Student: What is the target, and where does the antibody sit on it?

Tutor: It is UDP-3-O-(3-hydroxymyristoyl)glucosamine N-acyltransferase from a Bacteroidales bacterium, possibly just one domain of it. The site spans a helix near the start of the chain, neighbouring strands and loops at both ends.

Student: Here is the target sequence: MEFTAPQIADFIQGTIVGDPSVKVKSFSKIEEGQPGTLSFLSNPKYNQYIYDCNASVILVNKDFEPEKEVKGTLIKVENAY

And here is the starting antibody Fv: VH: EVQLQQSGPELEKPGASVKISCKASGYTLTLAKMNWVKQSNGKSLEWIGNILPELNQISYNQKFKGRATLTVDKSSSTAYMQLKSLTSEDSAVYYCARTGPFIPALAYWGQGTTLTVSS VL: DIQMTQSPASLSASVGETVTITCRASKNIEYGVAWYQQKQGKSPQLLVYNADNLEEGVPSRFSGSGSGTQFSLKINSLQPEDFGSYYCQHTKGAVHTFGGGTKLEIK

A model of the two together, with the target as the first chain:
Amino acid sequence: MEFTAPQIADFIQGTIVGDPSVKVKSFSKIEEGQPGTLSFLSNPKYNQYIYDCNASVILVNKDFEPEKEVKGTLIKVENAY
Amino acid sequence: EVQLQQSGPELEKPGASVKISCKASGYTLTLAKMNWVKQSNGKSLEWIGNILPELNQISYNQKFKGRATLTVDKSSSTAYMQLKSLTSEDSAVYYCARTGPFIPALAYWGQGTTLTVSS
Amino acid sequence: DIQMTQSPASLSASVGETVTITCRASKNIEYGVAWYQQKQGKSPQLLVYNADNLEEGVPSRFSGSGSGTQFSLKINSLQPEDFGSYYCQHTKGAVHTFGGGTKLEIK
């Protein structure tokens, strides 16, 4: 079963940043993100992994500010940590 | 397959508190929400609230805000609903019900817990 | 908050008939409706999600339709096991309200 970024954002009360048309069907770790997956960036210690992550959707804390280009669509949520 | 097992029936006096448990088994790693639903005899279903443990998000029906408290013990996969300041109007069957990932419909239901509040 | 007005409150029909239950949302909720069946003495069961998606294992004689503010659950060729109560629920946003329910009795 696939889920769109708007469906995920409405479910988790998040804000989409990037391409809203992306879809996911499974989860992945931030360090091993693949197209069609959703990853979490919750611990700031792992912030560096987001820039090489190939996940289609990445959940981040609302205060996250990328320093470089991110490959996937971000969904900003409170308490992604 | 997700299965939800609720704690047994409760009999309480007005003014007391009650805490109902809902243990989830069968795996799904997910952003799934645990919901709580009240059903009075012969009446419609009333949504109490839900909790999304992975994001620590809790939403309440305004009618229950301040009296209901939703929590989850992640280590035991057990959700709890506490209801305080009980009145006879709280006599009902209480269900826990869980979504699948990202679809807010309640795909999995507990067996219900009957609460009787009598003076 | 979004109110769900469900009708009718009760319905009596014969085996083999087709029945329709409706819900109206007070605001546009796109496709954010779920439908549930509850048989006497049992927990509710999901029938339809996102207005028209049939849950796995639900008989194809059930169907959902609608969008925006008007939604319907249709039961074709009613069977004896379809007796019970039916509820809609809006599922958009953070607060999810149920409709008042429909008791379906088999003549």

How should I read the positions and results?

Tutor: H: and L: mark the antibody's heavy and light chains, and target residues have no prefix. Numbering is sequential along each chain. The structures are computed, and so is every verdict on whether binding rises, falls or holds; nothing is measured. Each trial is compared with the working design, the best so far.

Student: What does L:Tyr49→Lys do in the light-chain framework?

Tutor: Predicted binding is essentially unchanged. The tyrosine only grazes Met1 and the lysine makes no lasting contact, so there seems little to lose. We keep the starting design.

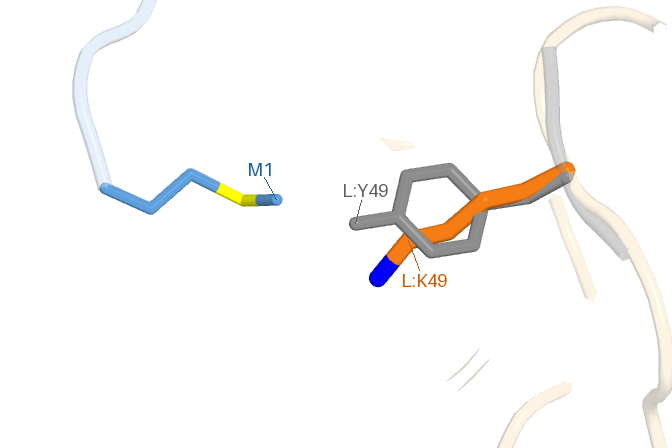
L:Tyr49→Lys near Met1, with the old side chain gray, the new one orange and target residues blue. The close-ups each come from a single predicted structure, whose polar contacts are dashed; the discussion ignores those that don't recur across predictions.

Student: And H:Phe102→Ser in CDR-H3, with L:Gly93→Ala in CDR-L3?

Tutor: The modelled interaction gets much weaker, and no reliable pose emerges. H:Phe102 normally nestles among Phe3, Ile8, Phe11, Phe27 and Leu38, a hydrophobic patch that a small, polar serine would leave uncovered. The L:Gly93 backbone hydrogen-bonds to Asp10, however, so either swap could contribute.

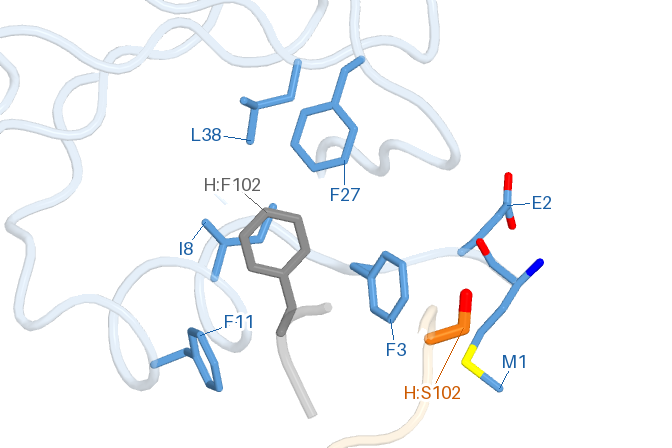
H:Phe102→Ser, overlaid on the earlier pose, with Phe3, Ile8, Phe11, Phe27 and Leu38.

Student: What about its neighbour, H:Pro101→Ser?

Tutor: The modelled interaction stays about the same. Proline brushes Phe3, while serine brushes Phe3 and Phe27. The rigid proline ring appears dispensable, but the swap is not kept.

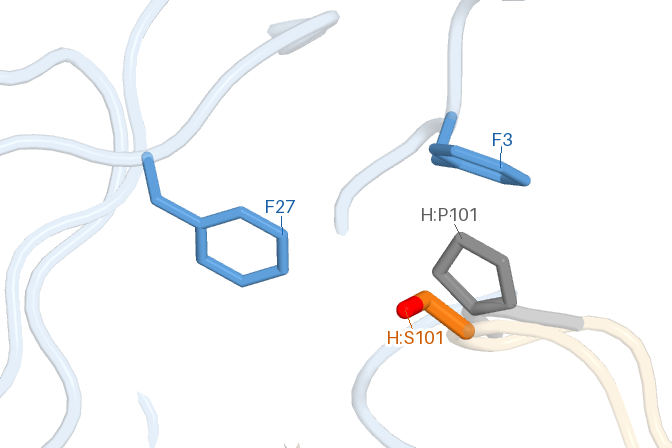
H:Pro101→Ser beside Phe3 and Phe27.

Student: Suppose we pair H:Leu52→Asn in CDR-H2 with H:Thr99→Asp in CDR-H3?

Tutor: That is a far poorer predicted binder, with no dependable placement. H:Leu52 rests against Ile12 and H:Thr99 against Phe11. An amide and a carboxylate are both costly to shield from water beside such greasy partners, though their effects cannot be separated here.

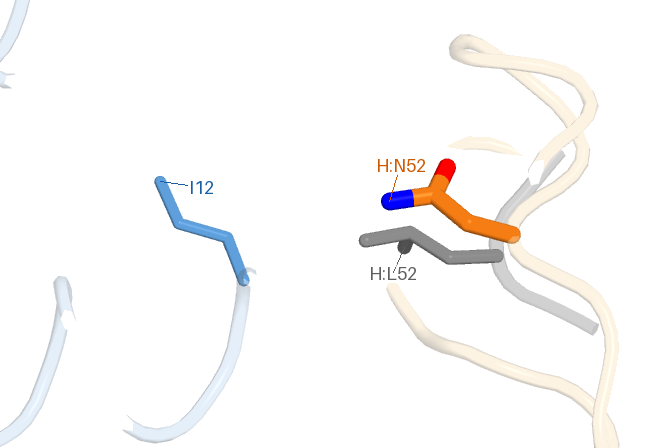
H:Leu52→Asn next to Ile12, superimposed on the earlier pose.

Student: And H:Thr99→Arg alone?

Tutor: It is predicted to destabilize the complex severely, leaving the pose uncertain. This time a single swap is responsible. The space where threonine meets Phe11 probably suits a compact, uncharged side chain, which would fit the aspartate result too.

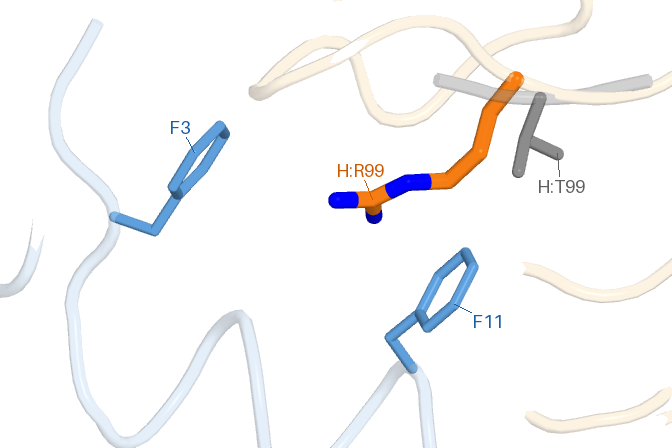
H:Thr99→Arg, set on the earlier pose, with Phe3 and Phe11.

Student: What happens with L:Lys92→Gln and L:Gly93→Glu?

Tutor: Together they are predicted to weaken binding sharply, and no convincing pose remains. Glutamine cannot preserve the salt bridge from L:Lys92 to Asp10, and glutamate brings a negative charge to where the glycine backbone meets that same acid. Lost attraction and added repulsion are both plausible.

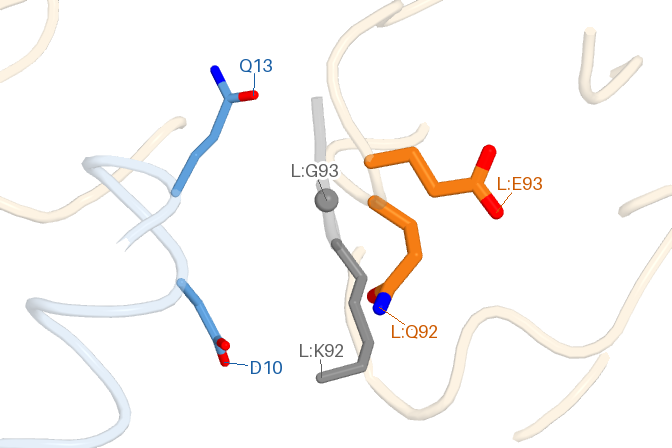
L:Lys92→Gln and L:Gly93→Glu near Asp10 and Gln13.

Student: How about H:Leu31→Trp and H:Lys33→Arg in CDR-H1, plus H:Pro101→Asp?

Tutor: The modelled interaction gets stronger, and this becomes the working design. Where leucine lies against Phe40, tryptophan's broad ring also reaches Phe27 and Leu59. Arginine keeps lysine's packing on Phe11 and its hydrogen bond to that residue's backbone, while aspartate only skims Phe3 and Phe27. Elsewhere, H:Leu55 gains Phe40 and H:Phe102 gains Ile12. Tryptophan is a tempting explanation, but the credit belongs to the set.

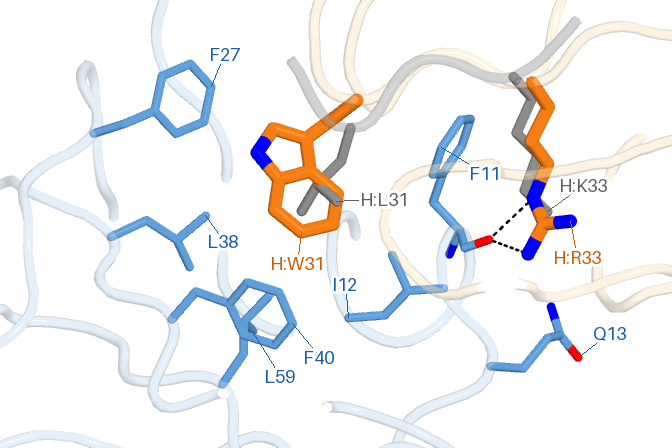
H:Leu31→Trp and H:Lys33→Arg with Phe11, Phe27, Phe40 and Leu59.

Student: What do H:Leu52→Met, H:Phe102→Lys and L:Ala94→Leu do to that design?

Tutor: They make a much poorer predicted binder that finds no settled pose. Lysine would put a charge into the hydrophobic patch around H:Phe102, a likely problem. Methionine also alters the fit at Ile12, and leucine adds bulk where alanine meets Gln13, so the blame may be shared.

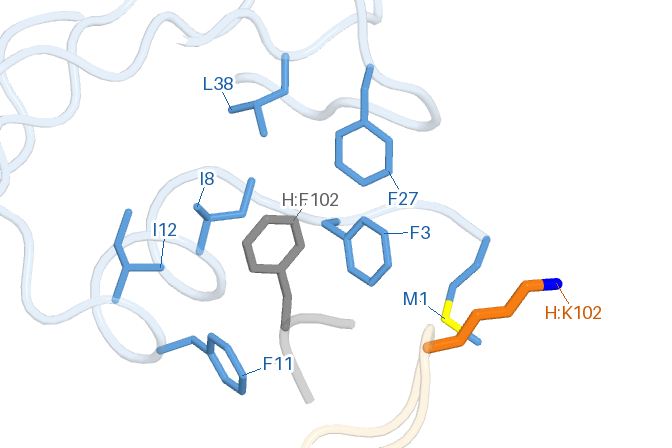
H:Phe102→Lys, overlaid on the earlier pose, among Phe3, Ile8, Phe11, Ile12, Phe27 and Leu38.

Student: And H:Gly100→Leu, within CDR-H3?

Tutor: It is predicted to stabilize the complex, so we carry it forward. Both residues merely graze Phe11, although H:Leu55 now packs against Asn79. The local contacts do not explain the gain; perhaps leucine restricts the loop's flexibility.

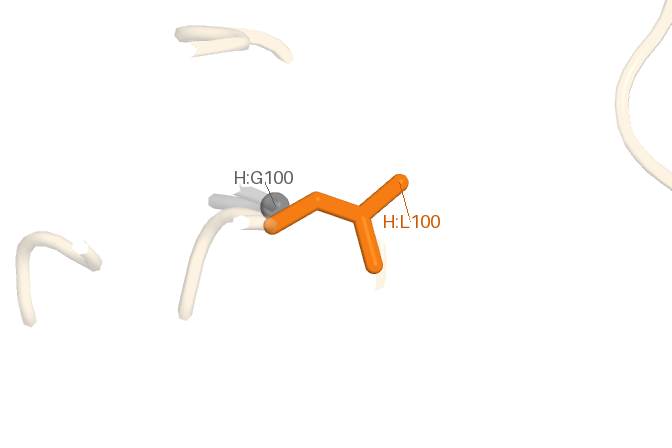
H:Gly100→Leu, with no target residue near enough to be drawn.

Student: What does H:Trp31→Val do?

Tutor: The modelled interaction becomes far weaker. Valine touches Phe11 and Phe27 but cannot reach Phe40 or Leu59. Contacts also disappear between H:Leu55 and Asn79, H:Gln57 and Gln13, and H:Asp101 and Phe27. Since both side chains are hydrophobic, size and reach seem to matter here.

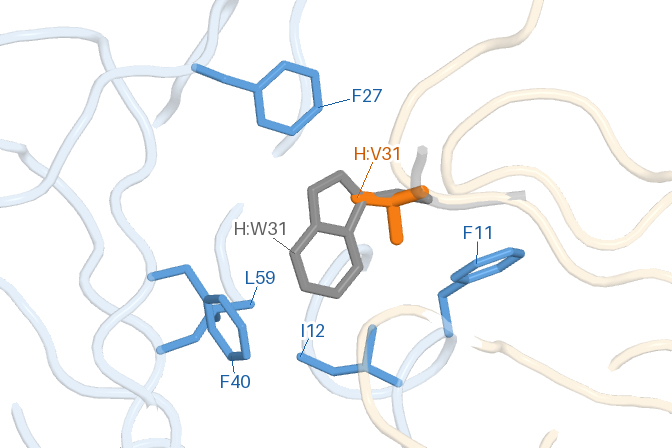
H:Trp31→Val with Phe11, Ile12, Phe27, Phe40 and Leu59.

Student: And H:Leu52→Ile?

Tutor: This is a poorer predicted binder. Isoleucine keeps Ile12 and adds Phe11, but H:Leu55 loses Val77. Branching closer to the backbone may nudge the loop out of place, so an extra contact need not mean a better fit.

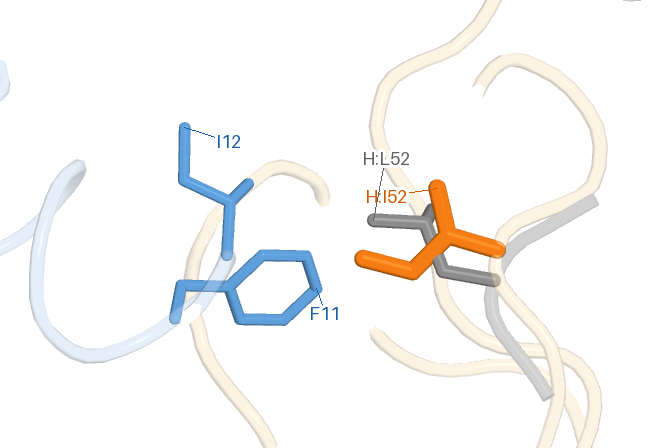
H:Leu52→Ile beside Phe11 and Ile12.

Student: What comes of H:Arg33→Ser, H:Leu55→Gln and L:Gly93→Lys?

Tutor: They are predicted to destabilize the complex greatly, with no trustworthy pose. Serine is probably too short for arginine's bond to the Phe11 backbone. Glutamine puts a polar group where leucine packs against Ile12, Phe40, Val77 and Asn79, and lysine may crowd the backbone contact with Asp10. Any of these could matter.

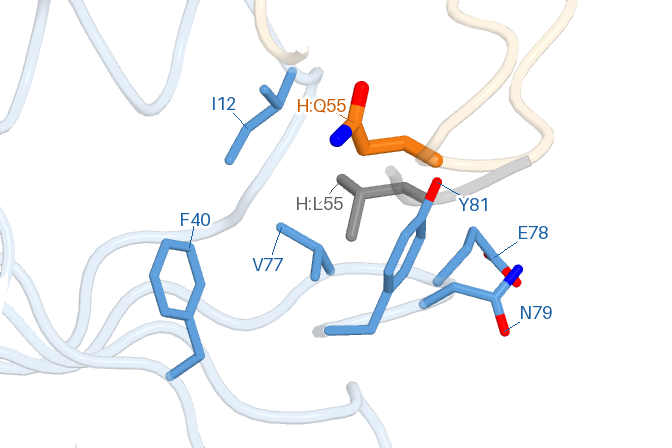
H:Leu55→Gln with Ile12, Phe40, Val77, Glu78, Asn79 and Tyr81.

Student: How do H:Asn56→Gly in CDR-H2 and H:Leu106→Met in CDR-H3 fare?

Tutor: They are predicted to strengthen binding, and both join the working design. Neither original residue holds a steady contact, nor does methionine, and glycine just brushes Ala80 and Tyr81. Yet new hydrogen bonds link the H:Pro53 backbone to Tyr81, the H:Leu55 backbone to that of Ala80, and H:Gln57 to the Glu78 backbone. Meanwhile H:Leu55 gives up Ile12 and H:Gln57 gives up Gln13. Glycine may let CDR-H2 settle against the target's tail, though neither swap is tested alone.

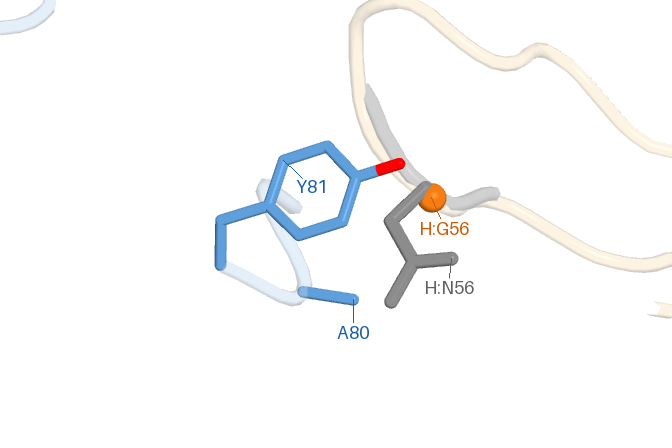
H:Asn56→Gly near Ala80 and Tyr81.

Student: What about H:Arg33→Lys, H:Phe102→Leu and H:Ile103→Val?

Tutor: Predicted binding holds roughly level, so the working design stays. Lysine keeps arginine's interactions with Phe11, and valine, like isoleucine, covers Met1 and Phe3. Leucine loses Ile12 and Leu38 but retains Phe3, Ile8, Phe11 and Phe27. At least in this company, the patch seems to accept a hydrophobic side chain without a ring.

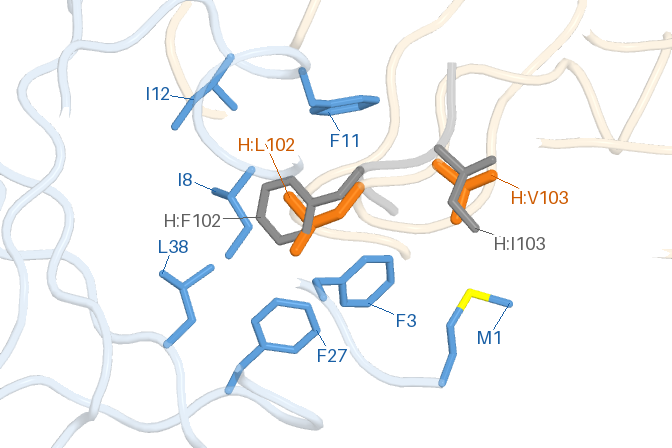
H:Phe102→Leu and H:Ile103→Val with Met1, Phe3, Ile8, Phe11, Ile12, Phe27 and Leu38.

Student: And H:Arg33→Phe, H:Gly56→Lys and H:Asp101→Phe together?

Tutor: The modelled interaction gets much weaker. H:Phe33 still packs on Phe11 but cannot supply the hydrogen bond, and H:Lys56 makes no stable contact. H:Phe101 spreads beyond aspartate's partner, Phe27, onto Ile8, Phe11, Ile12 and Leu38. The pose shifts: H:Phe102 picks up Val24, and H:Leu55 and H:Gln57 pack on Ile12, while H:Leu52 loses Ile12, H:Pro53 loses Tyr81 and H:Leu55 loses Asn79. The new ring may compete with H:Phe102 for the same patch, but no swap is isolated.

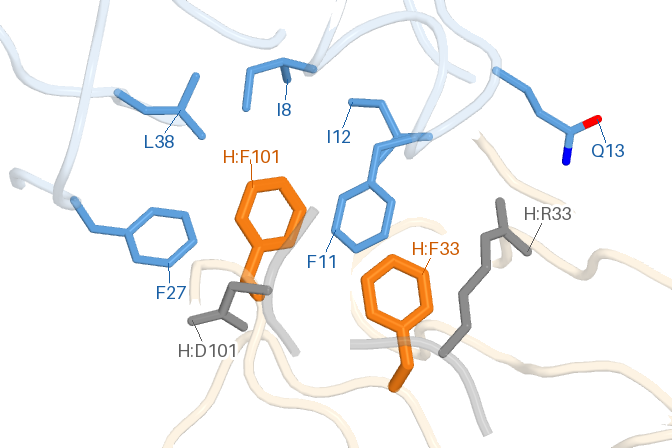
H:Asp101→Phe and H:Arg33→Phe with Ile8, Phe11, Ile12, Gln13, Phe27 and Leu38.

Student: What does H:Phe102→Asn do by itself?

Tutor: It is predicted to weaken binding drastically, and the pose becomes unreliable. Asparagine is close to leucine in size, yet the leucine variant holds up. That points to polarity as the trouble among the nonpolar residues that phenylalanine covers.

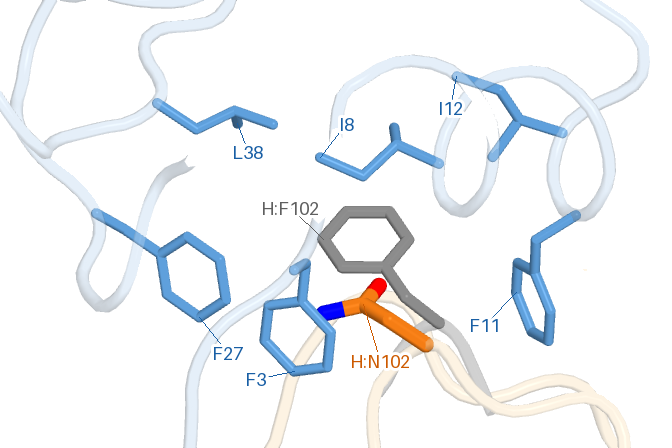
H:Phe102→Asn, placed on the earlier pose, among Phe3, Ile8, Phe11, Ile12, Phe27 and Leu38.

Student: How about H:Arg33→Tyr, H:Leu52→Arg and H:Asp101→Leu?

Tutor: The result is a far poorer predicted binder with no credible pose. Tyrosine may be unable to reproduce arginine's bond to the Phe11 backbone, the new arginine brings charge against Ile12, and leucine changes the packing at Phe27. Their separate costs are unknown.

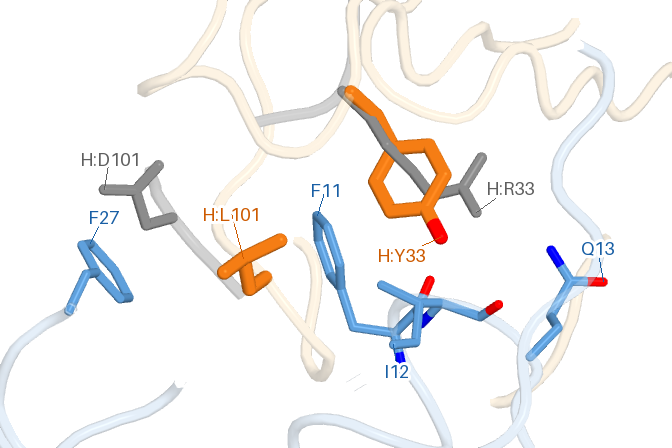
H:Asp101→Leu and H:Arg33→Tyr, superimposed on the earlier pose, with Phe11, Ile12, Gln13 and Phe27.

Student: And H:Gly56→Tyr, H:Phe102→Asp and L:Lys92→Tyr?

Tutor: These are predicted to destabilize the complex heavily, again without a clear pose. Aspartate in the hydrophobic patch fits the pattern of other polar replacements there. Tyrosine could also crowd the loop beside Ala80 and Tyr81. L:Lys92 only grazes Asp10 in the working design, so it may have less to lose.

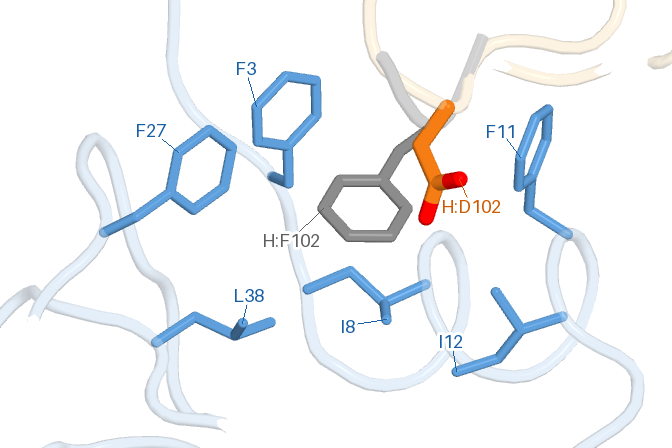
H:Phe102→Asp, set on the earlier pose, among Phe3, Ile8, Phe11, Ile12, Phe27 and Leu38.

Student: Which design comes out best overall?

Tutor: The one carrying H:Leu31→Trp, H:Lys33→Arg, H:Asn56→Gly, H:Gly100→Leu, H:Pro101→Asp and H:Leu106→Met, with the light chain unchanged. It is a far better predicted binder than the start, and its interface is modelled with confidence.

Its sequence is: VH: EVQLQQSGPELEKPGASVKISCKASGYTLTWARMNWVKQSNGKSLEWIGNILPELGQISYNQKFKGRATLTVDKSSSTAYMQLKSLTSEDSAVYYCARTLDFIPAMAYWGQGTTLTVSS VL: DIQMTQSPASLSASVGETVTITCRASKNIEYGVAWYQQKQGKSPQLLVYNADNLEEGVPSRFSGSGSGTQFSLKINSLQPEDFGSYYCQHTKGAVHTFGGGTKLEIK

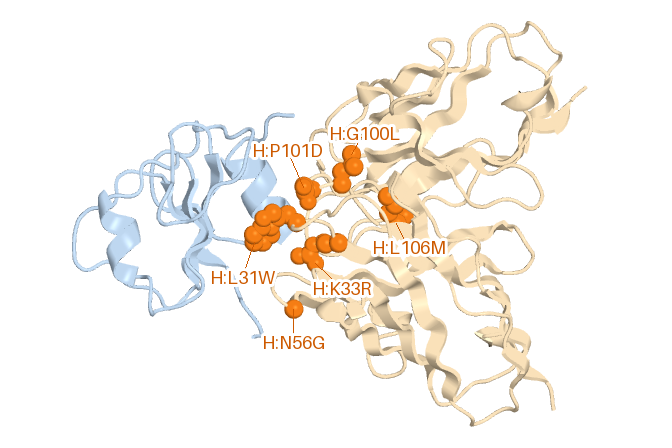
The whole final complex, with the target pale blue, the binder pale orange and side chains that differ from the start as orange spheres.

Student: So what does this target want from a binder?

Tutor: The predictions favor well-fitted hydrophobic cover. That means phenylalanine, or perhaps leucine, at H:102 for the patch around Phe3, Ile8 and Phe11, and a large side chain such as tryptophan at H:31 to span Phe27, Phe40 and Leu59. Leucine suits H:52 against Ile12 and H:55 against Phe40 and Val77, while isoleucine or valine at H:103 covers Met1 and Phe3. Leucine also beats glycine at H:100, for reasons that remain unclear.

Around that core, they favor arginine or lysine at H:33 to bond with the Phe11 backbone, and H:Gln57 to reach the backbones of Ile12 and Glu78. Glycine looks preferable at H:56 beside the target's tail and at L:93 beside Asp10, though both are only tested in combinations.

They argue against polar or charged side chains at H:102, charge at H:99, a small residue at H:31, isoleucine at H:52, and added bulk that shifts the pose.